Tuning an antibody Fv against a DUF1488 protein

The target was a DUF1488 domain-containing protein from Betaproteobacteria: MQEPSGRVLQSGTHIARIAAMPEPDGTFEAQVFVRLSREPEIAETYIPVGMYPNEVDALQAAEERARRALDNHEF

The starting antibody Fv was: VH: EVQLVQSGAEVKKPGSSVKVSCKASGGIFRRYAISWVRQAPGQGLEWMGAIYLILDTINYAQKFQGRVTITADESTSTAYMELSSLRSEDTAVYYCARAPLSSYAIDYWGQGTLVTVSS VL: NFMLTQPHSVSESPGKTVTISCTRSSGSIRSRFLQWYQQRPGSAPTTVIYEASKRRSGVPDRFSGSIDSSSNSASLTISGLKTEDEADYYCQSLDLRTHQMIFGGGTKLTVL

Predicted complex (target, then binder):
Amino acid sequence: MQEPSGRVLQSGTHIARIAAMPEPDGTFEAQVFVRLSREPEIAETYIPVGMYPNEVDALQAAEERARRALDNHEF
Amino acid sequence: EVQLVQSGAEVKKPGSSVKVSCKASGGIFRRYAISWVRQAPGQGLEWMGAIYLILDTINYAQKFQGRVTITADESTSTAYMELSSLRSEDTAVYYCARAPLSSYAIDYWGQGTLVTVSS
Amino acid sequence: NFMLTQPHSVSESPGKTVTISCTRSSGSIRSRFLQWYQQRPGSAPTTVIYEASKRRSGVPDRFSGSIDSSSNSASLTISGLKTEDEADYYCQSLDLRTHQMIFGGGTKLTVL
Repeated sequence: MQEPSGRVLQSGTHIARIAAMPEPDGTFEAQVFVRLSREPEIAETYIPVGMYPNEVDALQAAEERARRALDNHEF
Repeated sequence: EVQLVQSGAEVKKPGSSVKVSCKASGGIFRRYAISWVRQAPGQGLEWMGAIYLILDTINYAQKFQGRVTITADESTSTAYMELSSLRSEDTAVYYCARAPLSSYAIDYWGQGTLVTVSS
Repeated sequence: NFMLTQPHSVSESPGKTVTISCTRSSGSIRSRFLQWYQQRPGSAPTTVIYEASKRRSGVPDRFSGSIDSSSNSASLTISGLKTEDEADYYCQSLDLRTHQMIFGGGTKLTVL
């Protein structure tokens, strides 16, 4: 049974939220937001990733960037 | 009290380099992007580059790649921009500006540093 | 990189409304990363609008911002125009493909 939470990654005290936002021209913005799990009022860090030709590529890029940010404490 | 205080005006000869400092107070220095933006007399704003300490990233404007170096010293909360091989068209006011990494919208600008390049 | 195109100048009388446009050349204009700066002569710029429509603290509510997707443009609207609004106005965005900060060419607002 698959868990439908593929948009959120957690490492210790931090949560990375990923998304792929569609554009009218058919491309997708890969998005990464990182925050403290216990301090939701502290503003998230938006990490620029890029624009991608489809949703799958955007989500893959966002997930890779998010894992790196969590591993390297880029927050 | 948030402030970005820049080093003083400079007069330079063609071919030399200039290094402008930007000391930030208020907030946690590493949590902000620091951009450098210049403005030649009577002209518009021109982005030169930015440093993102948390992200271990420096982005340079394509026009200035190879001539500009942006650095920062976290212990003094100071960013630096160095422009080499100066020409008369580099005469401008050089601004530092900070933006939170939540929006990347500049919230404070330095007072500007006039750099005059003349023979 | 995309370009942001603004009119070179606009003018209007005190008490009236002026709109300054900012048109993006390629890719979709968006609220995220879209800012407006005001620069009075001899002064550093200040932020008046961020994320296309949000006013910075201390900016009067007669300043507003919007986006029109059909023309791929943003607008800064100043109602109840005052002589102190006479300044240069710049729109700005971020090119996510190249990680470049892009400024519009600027608009000189004259209040007659």

The site centred on a target strand, T45 to I47, and the P48 that follows it. Around it lay the acidic E23 and E29 with nearby M51, the helix residue R65, and the chain's last residues, E74 and F75.

Antibody residues are marked HC (heavy chain) or LC (light chain) and numbered sequentially along each chain; unmarked residues belong to the target. Every structure and binding outcome here was computed, and none was measured. Each round changed the parent sequence, meaning the best design up to that point.

1. HC L55I changed a CDR-H2 leucine that rested against I47. Per the model, it probably did not alter affinity, and the parent sequence stayed. Isoleucine also rested against I47, suggesting that either hydrophobic shape could do that job in this setting.

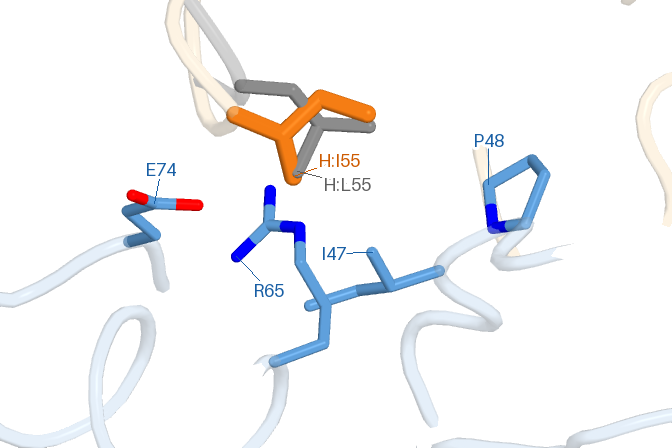
HC L55I beside I47, P48, R65 and E74, with the old side chain gray, the new one orange and target residues blue. These views use one predicted model apiece and draw its polar contacts as dashes; the discussion ignores those that don't recur across predictions.

2. HC I58T changed a CDR-H2 residue with no lasting target contact. For this variant, expected binding was on par with the parent sequence's, and it was not kept. The smaller, polar threonine did not engage the target either, which probably explains the indifference.

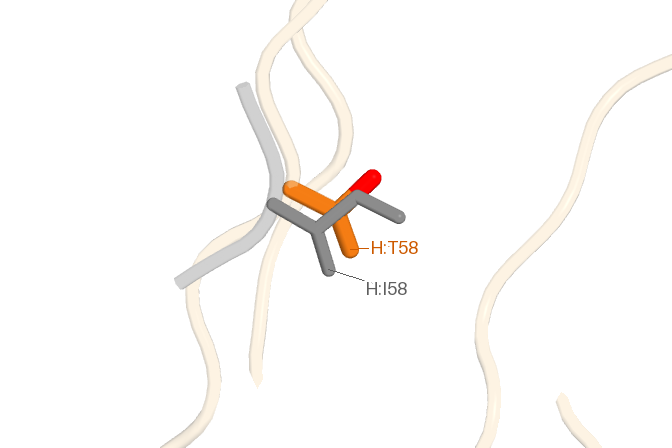
HC I58T, with no target residue near enough to draw.

3. HC Y104M came with LC R30N. The CDR-H3 tyrosine lay against Y46 and P48 and hydrogen-bonded to the Y46 backbone, while the CDR-L1 arginine formed salt bridges with E23 and E29. With both changes made, recognition was predicted to deteriorate sharply, and the pair was dropped. The model could not place the variant reliably. Losing the tyrosine's ring and hydroxyl, the arginine's charge, or both may have been responsible.

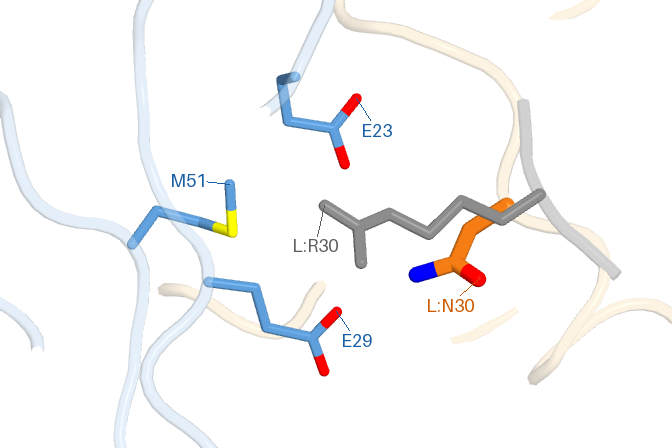
LC R30N near E23, E29 and M51, with the variant laid onto the earlier design's pose.

4. HC Y104R and LC R30K replaced the same tyrosine at Y46 and P48 and the same arginine at E23 and E29. The computed call: far worse, so the parent sequence stood. No dependable binding arrangement emerged. Lysine preserved a positive charge, making the tyrosine swap the more drastic chemically, but this round alone could not separate their effects.

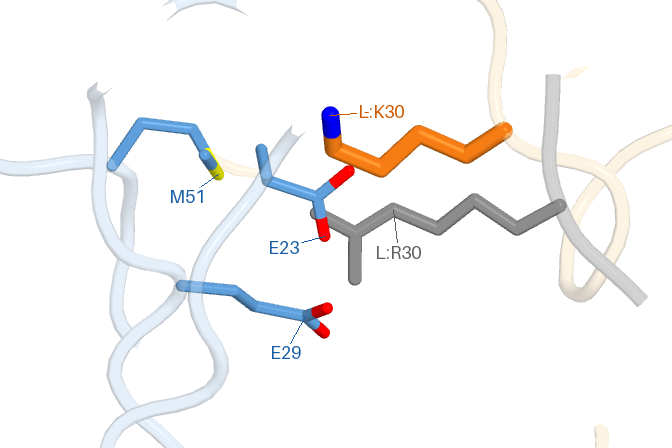
LC R30K near E23, E29 and M51.

5. HC L101W changed a CDR-H3 leucine that leaned on T45 and shared a backbone-to-backbone hydrogen bond with Y46. What it did, basically, was greatly reduce predicted binding, and it was discarded. The antibody's position became uncertain. Tryptophan may have been too bulky for a spot where the two backbones approached so closely.

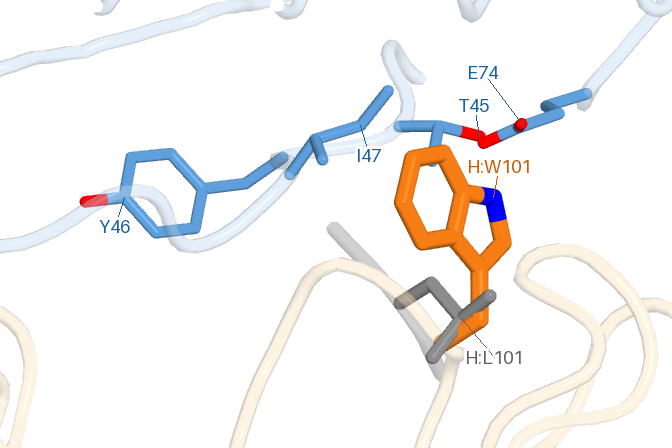
HC L101W near T45, Y46, I47 and E74, with the variant laid onto the earlier design's pose.

6. HC L53I changed a CDR-H2 leucine that had no consistent contact with the target. Per the model, affinity probably stayed about the same, so leucine remained. Isoleucine found no partner either, and such a mild swap presumably went unnoticed by the interface.

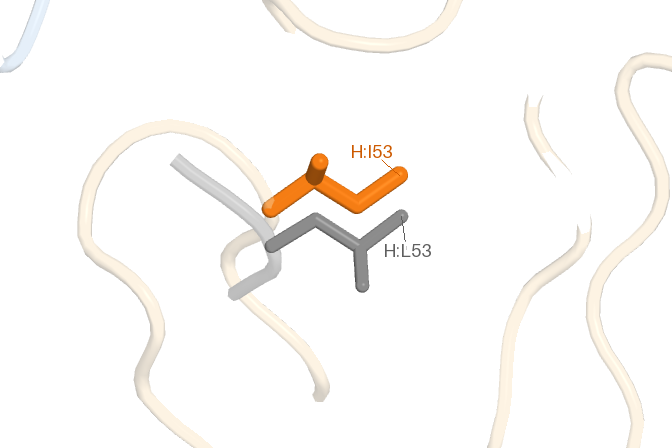
HC L53I, with no target residue close enough to show.

7. LC R30K, on its own, changed the arginine that pressed against E23 and E29 and paired with their charges. For this variant, expected binding was stronger, and it became the parent sequence. Lysine kept the salt bridges without the close packing, so a more compact charged group may have suited this acidic patch. The result also pointed to HC Y104R as the likely problem in round 4.

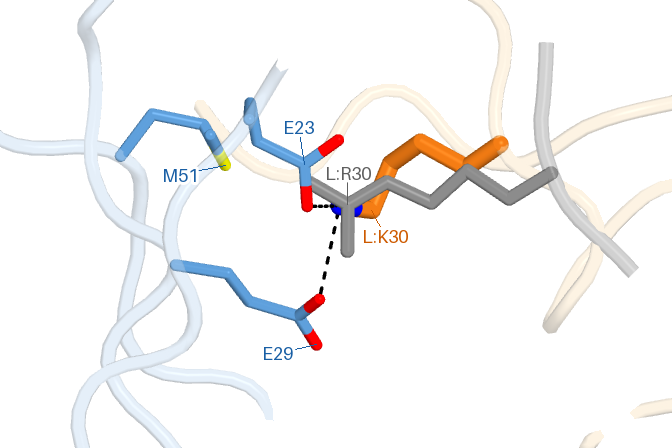
LC R30K beside E23, E29 and M51.

8. HC R31I changed a CDR-H1 arginine that touched I42. With isoleucine there, recognition was predicted to deteriorate, and arginine stayed. The I42 contact survived. Elsewhere, HC L55 reached F75 and LC K30 settled against E23 and M51, while HC I54 left E74. These mixed shifts did not clearly explain the result, though a positive charge may have helped near such an acidic site.

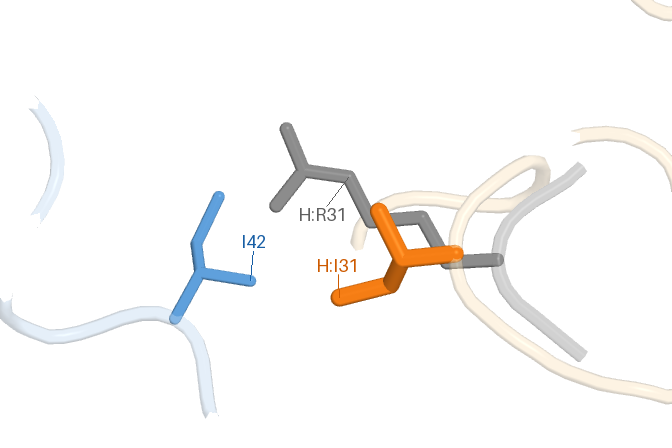
HC R31I next to I42.

9. HC I54S came with LC H99F. The CDR-H2 isoleucine lay against E74 and F75, and the CDR-L3 histidine against P48. The computed call: better, and both joined the parent sequence. Serine stayed against F75 and hydrogen-bonded to its backbone, while phenylalanine covered P48. LC R97 also gained a salt bridge with D25, and HC Y104 lost touch with P48. A small polar residue could suit the target's exposed chain end, and aromatic rings often sit well on proline, but neither change could be credited alone.

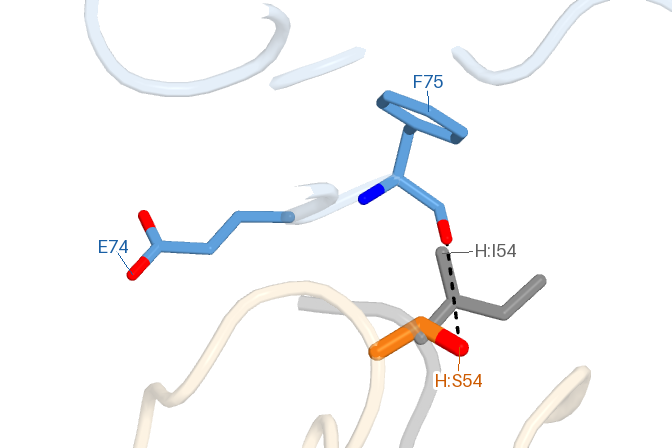
HC I54S beside E74 and F75.

10. HC L55I was tried on the updated parent sequence, where the leucine still touched I47. What it did, basically, was boost predicted binding, and it was carried forward. Isoleucine touched both I47 and E74, and its backbone hydrogen-bonded to R65. HC R31 reached F75, while LC R32 came off Y46. Since the same change was neutral in round 1, context seemed to matter; perhaps the neighbouring HC S54 let the loop settle differently.

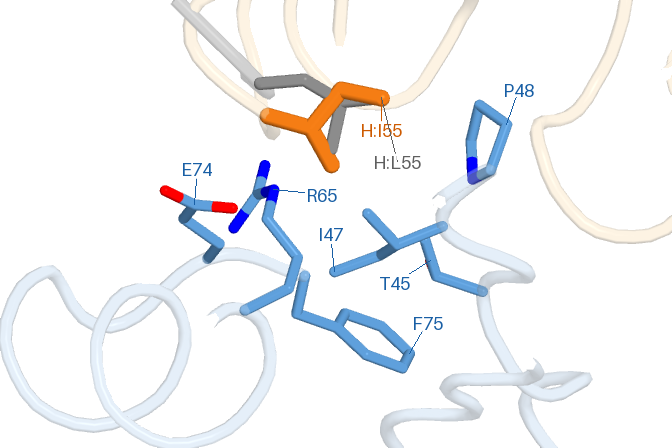
HC L55I among T45, I47, P48, R65, E74 and F75.

11. HC S102R came with HC Y104F. The CDR-H3 serine only grazed A43, E44 and Y46, whereas the tyrosine lay against Y46 and bonded to its backbone. Per the model, the pair probably lowered affinity a great deal, and it was rejected. There was no reliable pose to inspect. Arginine might have crowded the interface, and phenylalanine lacked the tyrosine's hydrogen-bonding hydroxyl.

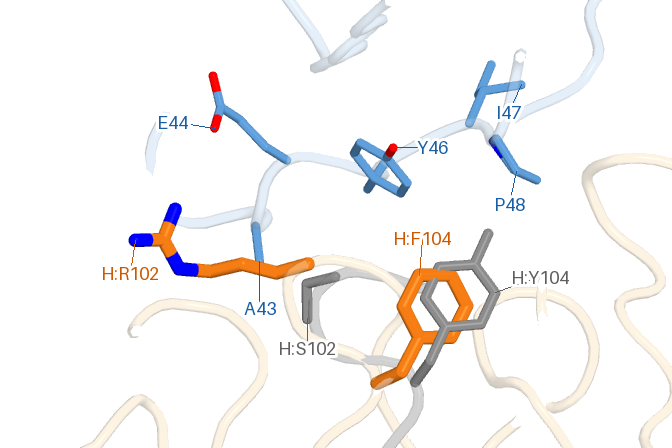
HC S102R and HC Y104F near A43, E44, Y46, I47 and P48.

12. LC F33M changed a CDR-L1 phenylalanine that sat against Y46. For this variant, expected binding was far weaker than the parent sequence's, so phenylalanine stayed. Methionine still touched Y46, and LC L96 gained contact with P48, so the contacts alone did not explain the drop. A rigid, flat ring may have supported Y46 better than a flexible chain.

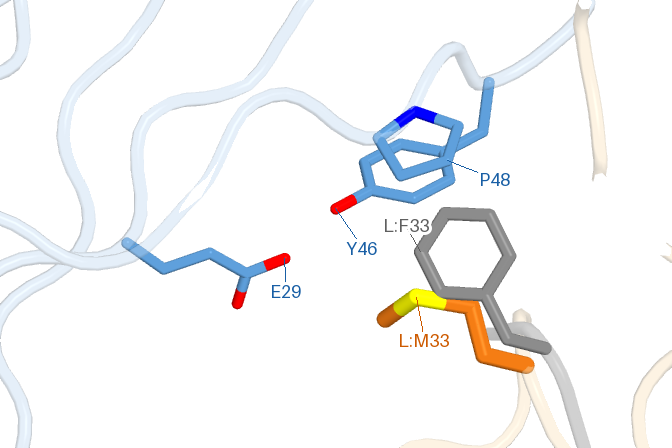
LC F33M near E29, Y46 and P48, with the old binder laid onto the new pose.

13. HC S102G and LC F99W replaced the serine that brushed A43, E44 and Y46 and the phenylalanine on P48. With both made, recognition was predicted to worsen, and neither was kept. Glycine skimmed E44 and Y46, tryptophan spread across I47, P48 and F75, and the antibody shifted. CDR-H2 found new contacts at T45 and V34, but the hydrogen bonds from HC S54 to F75 and HC I55 to R65 disappeared, as did HC R31's contact with F75. The larger ring or a looser CDR-H3 could have caused the move.

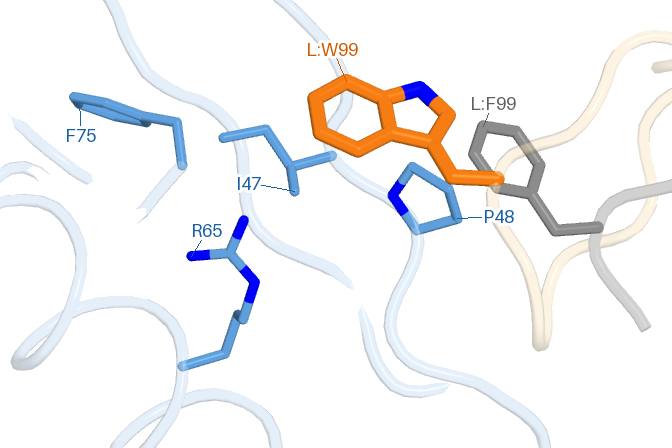
LC F99W among I47, P48, R65 and F75.

14. HC Y104F, alone, changed the tyrosine that lay against Y46 and bonded to its backbone. The computed call: far worse, and tyrosine stayed. The model could no longer settle on a placement. Only the hydroxyl had been removed, suggesting that its hydrogen bond was central. That also fit the methionine and arginine variants, neither of which could reproduce a hydroxyl held out on a ring.

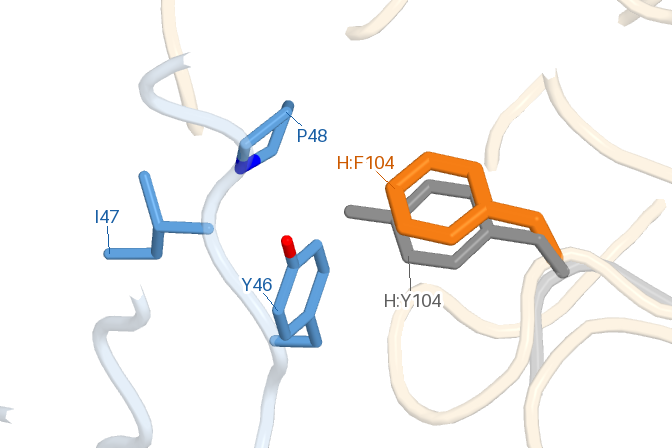
HC Y104F near Y46, I47 and P48.

15. HC S54F and LC F99N replaced the serine bonded to the F75 backbone and the ring covering P48. What the pair did, basically, was cut predicted binding sharply, and it was set aside. HC F54 touched T45, E74 and F75 without the hydrogen bond, and LC N99 hardly reached P48. HC Y104 regained P48, but HC R31 lost F75 and HC I55 lost E74. The missing bond, the poorer cover for proline, or both probably contributed.

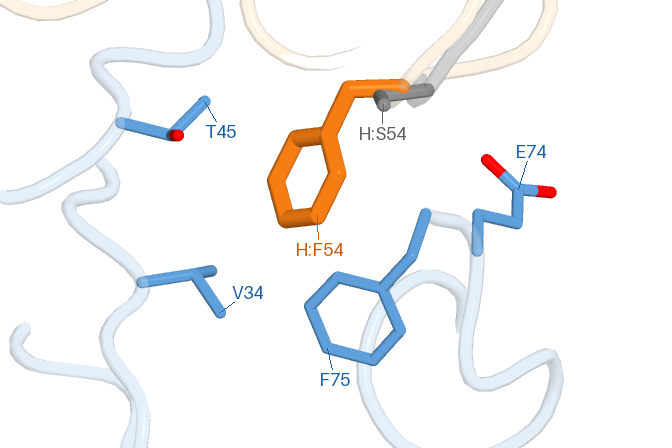
HC S54F among V34, T45, E74 and F75.

16. LC R32Y changed a CDR-L1 arginine that now formed a salt bridge with E29. Per the model, it probably lowered affinity greatly, so arginine was retained. The predicted complex was too uncertain to read contacts from. A neutral tyrosine could not replace the charge pairing, which was a plausible cause.

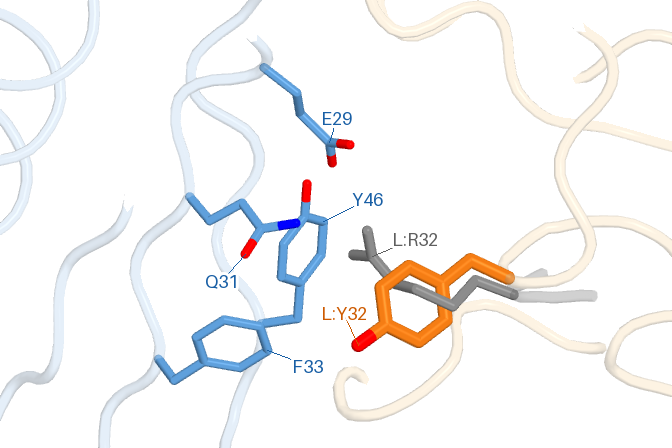
LC R32Y near the target's E29, Q31, F33 and Y46.

17. HC I55E came with LC F99V. The isoleucine touched I47 and E74 and bonded to R65 through its backbone, while the phenylalanine covered P48. For this variant, expected binding was far weaker, and the parent sequence stood. Glutamate formed a salt bridge with R65 but sat close to the similarly charged E74. Valine still touched P48, as HC Y104 now did, but F75 lost its contact with HC R31 and its bond to HC S54. Charge repulsion or the missing ring may have outweighed the new salt bridge.

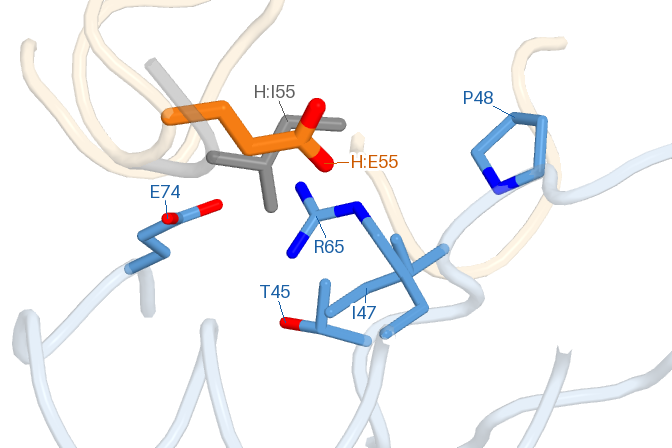
HC I55E among T45, I47, P48, R65 and E74.

The best design came from round 10 and carried HC I54S, HC L55I, LC R30K and LC H99F. It had a confidently modelled interface and was predicted to bind far better than the start.

Its sequence was: VH: EVQLVQSGAEVKKPGSSVKVSCKASGGIFRRYAISWVRQAPGQGLEWMGAIYLSIDTINYAQKFQGRVTITADESTSTAYMELSSLRSEDTAVYYCARAPLSSYAIDYWGQGTLVTVSS VL: NFMLTQPHSVSESPGKTVTISCTRSSGSIKSRFLQWYQQRPGSAPTTVIYEASKRRSGVPDRFSGSIDSSSNSASLTISGLKTEDEADYYCQSLDLRTFQMIFGGGTKLTVL

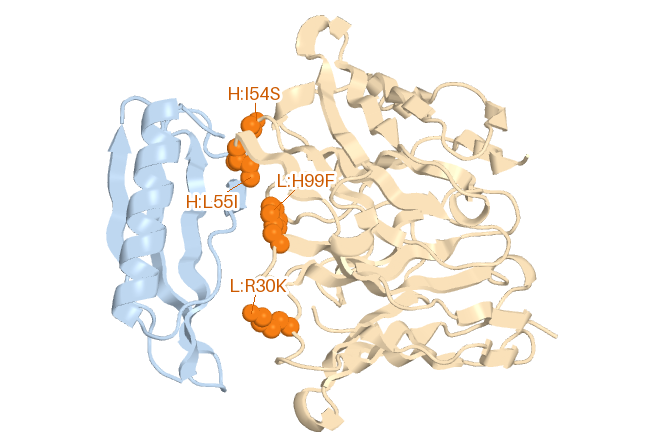
The whole final complex, with the target pale blue, the antibody pale orange and side chains that differ from the start as orange spheres.

At the target's central strand, the predictions favored HC L101 against T45 with its backbone bonded to Y46, the hydroxyl-bearing HC Y104 at Y46, and the aromatic LC F33 alongside. At the acidic patch they favored positive charges: LC K30 for E23 and E29, and LC R32 for E29. LC L96 and LC R97 covered M51, though neither was varied.

Toward the target's chain end, they favored HC R31 against F75 and a hydrophobic HC I55 between I47 and E74. The small, hydrogen-bonding HC S54 at F75 and the ring of LC F99 on P48 were favored as a pair. Mild changes at HC positions 53 and 58 made little predicted difference.

The predictions argued against removing the HC Y104 hydroxyl, putting tryptophan at HC 101, giving up the LC F33 ring, or trading HC R31 or LC R32 for neutral residues. Less certainly, because these came in paired changes, they also argued against bulk at HC 54, negative charge at HC 55, and replacing HC S102 or LC F99.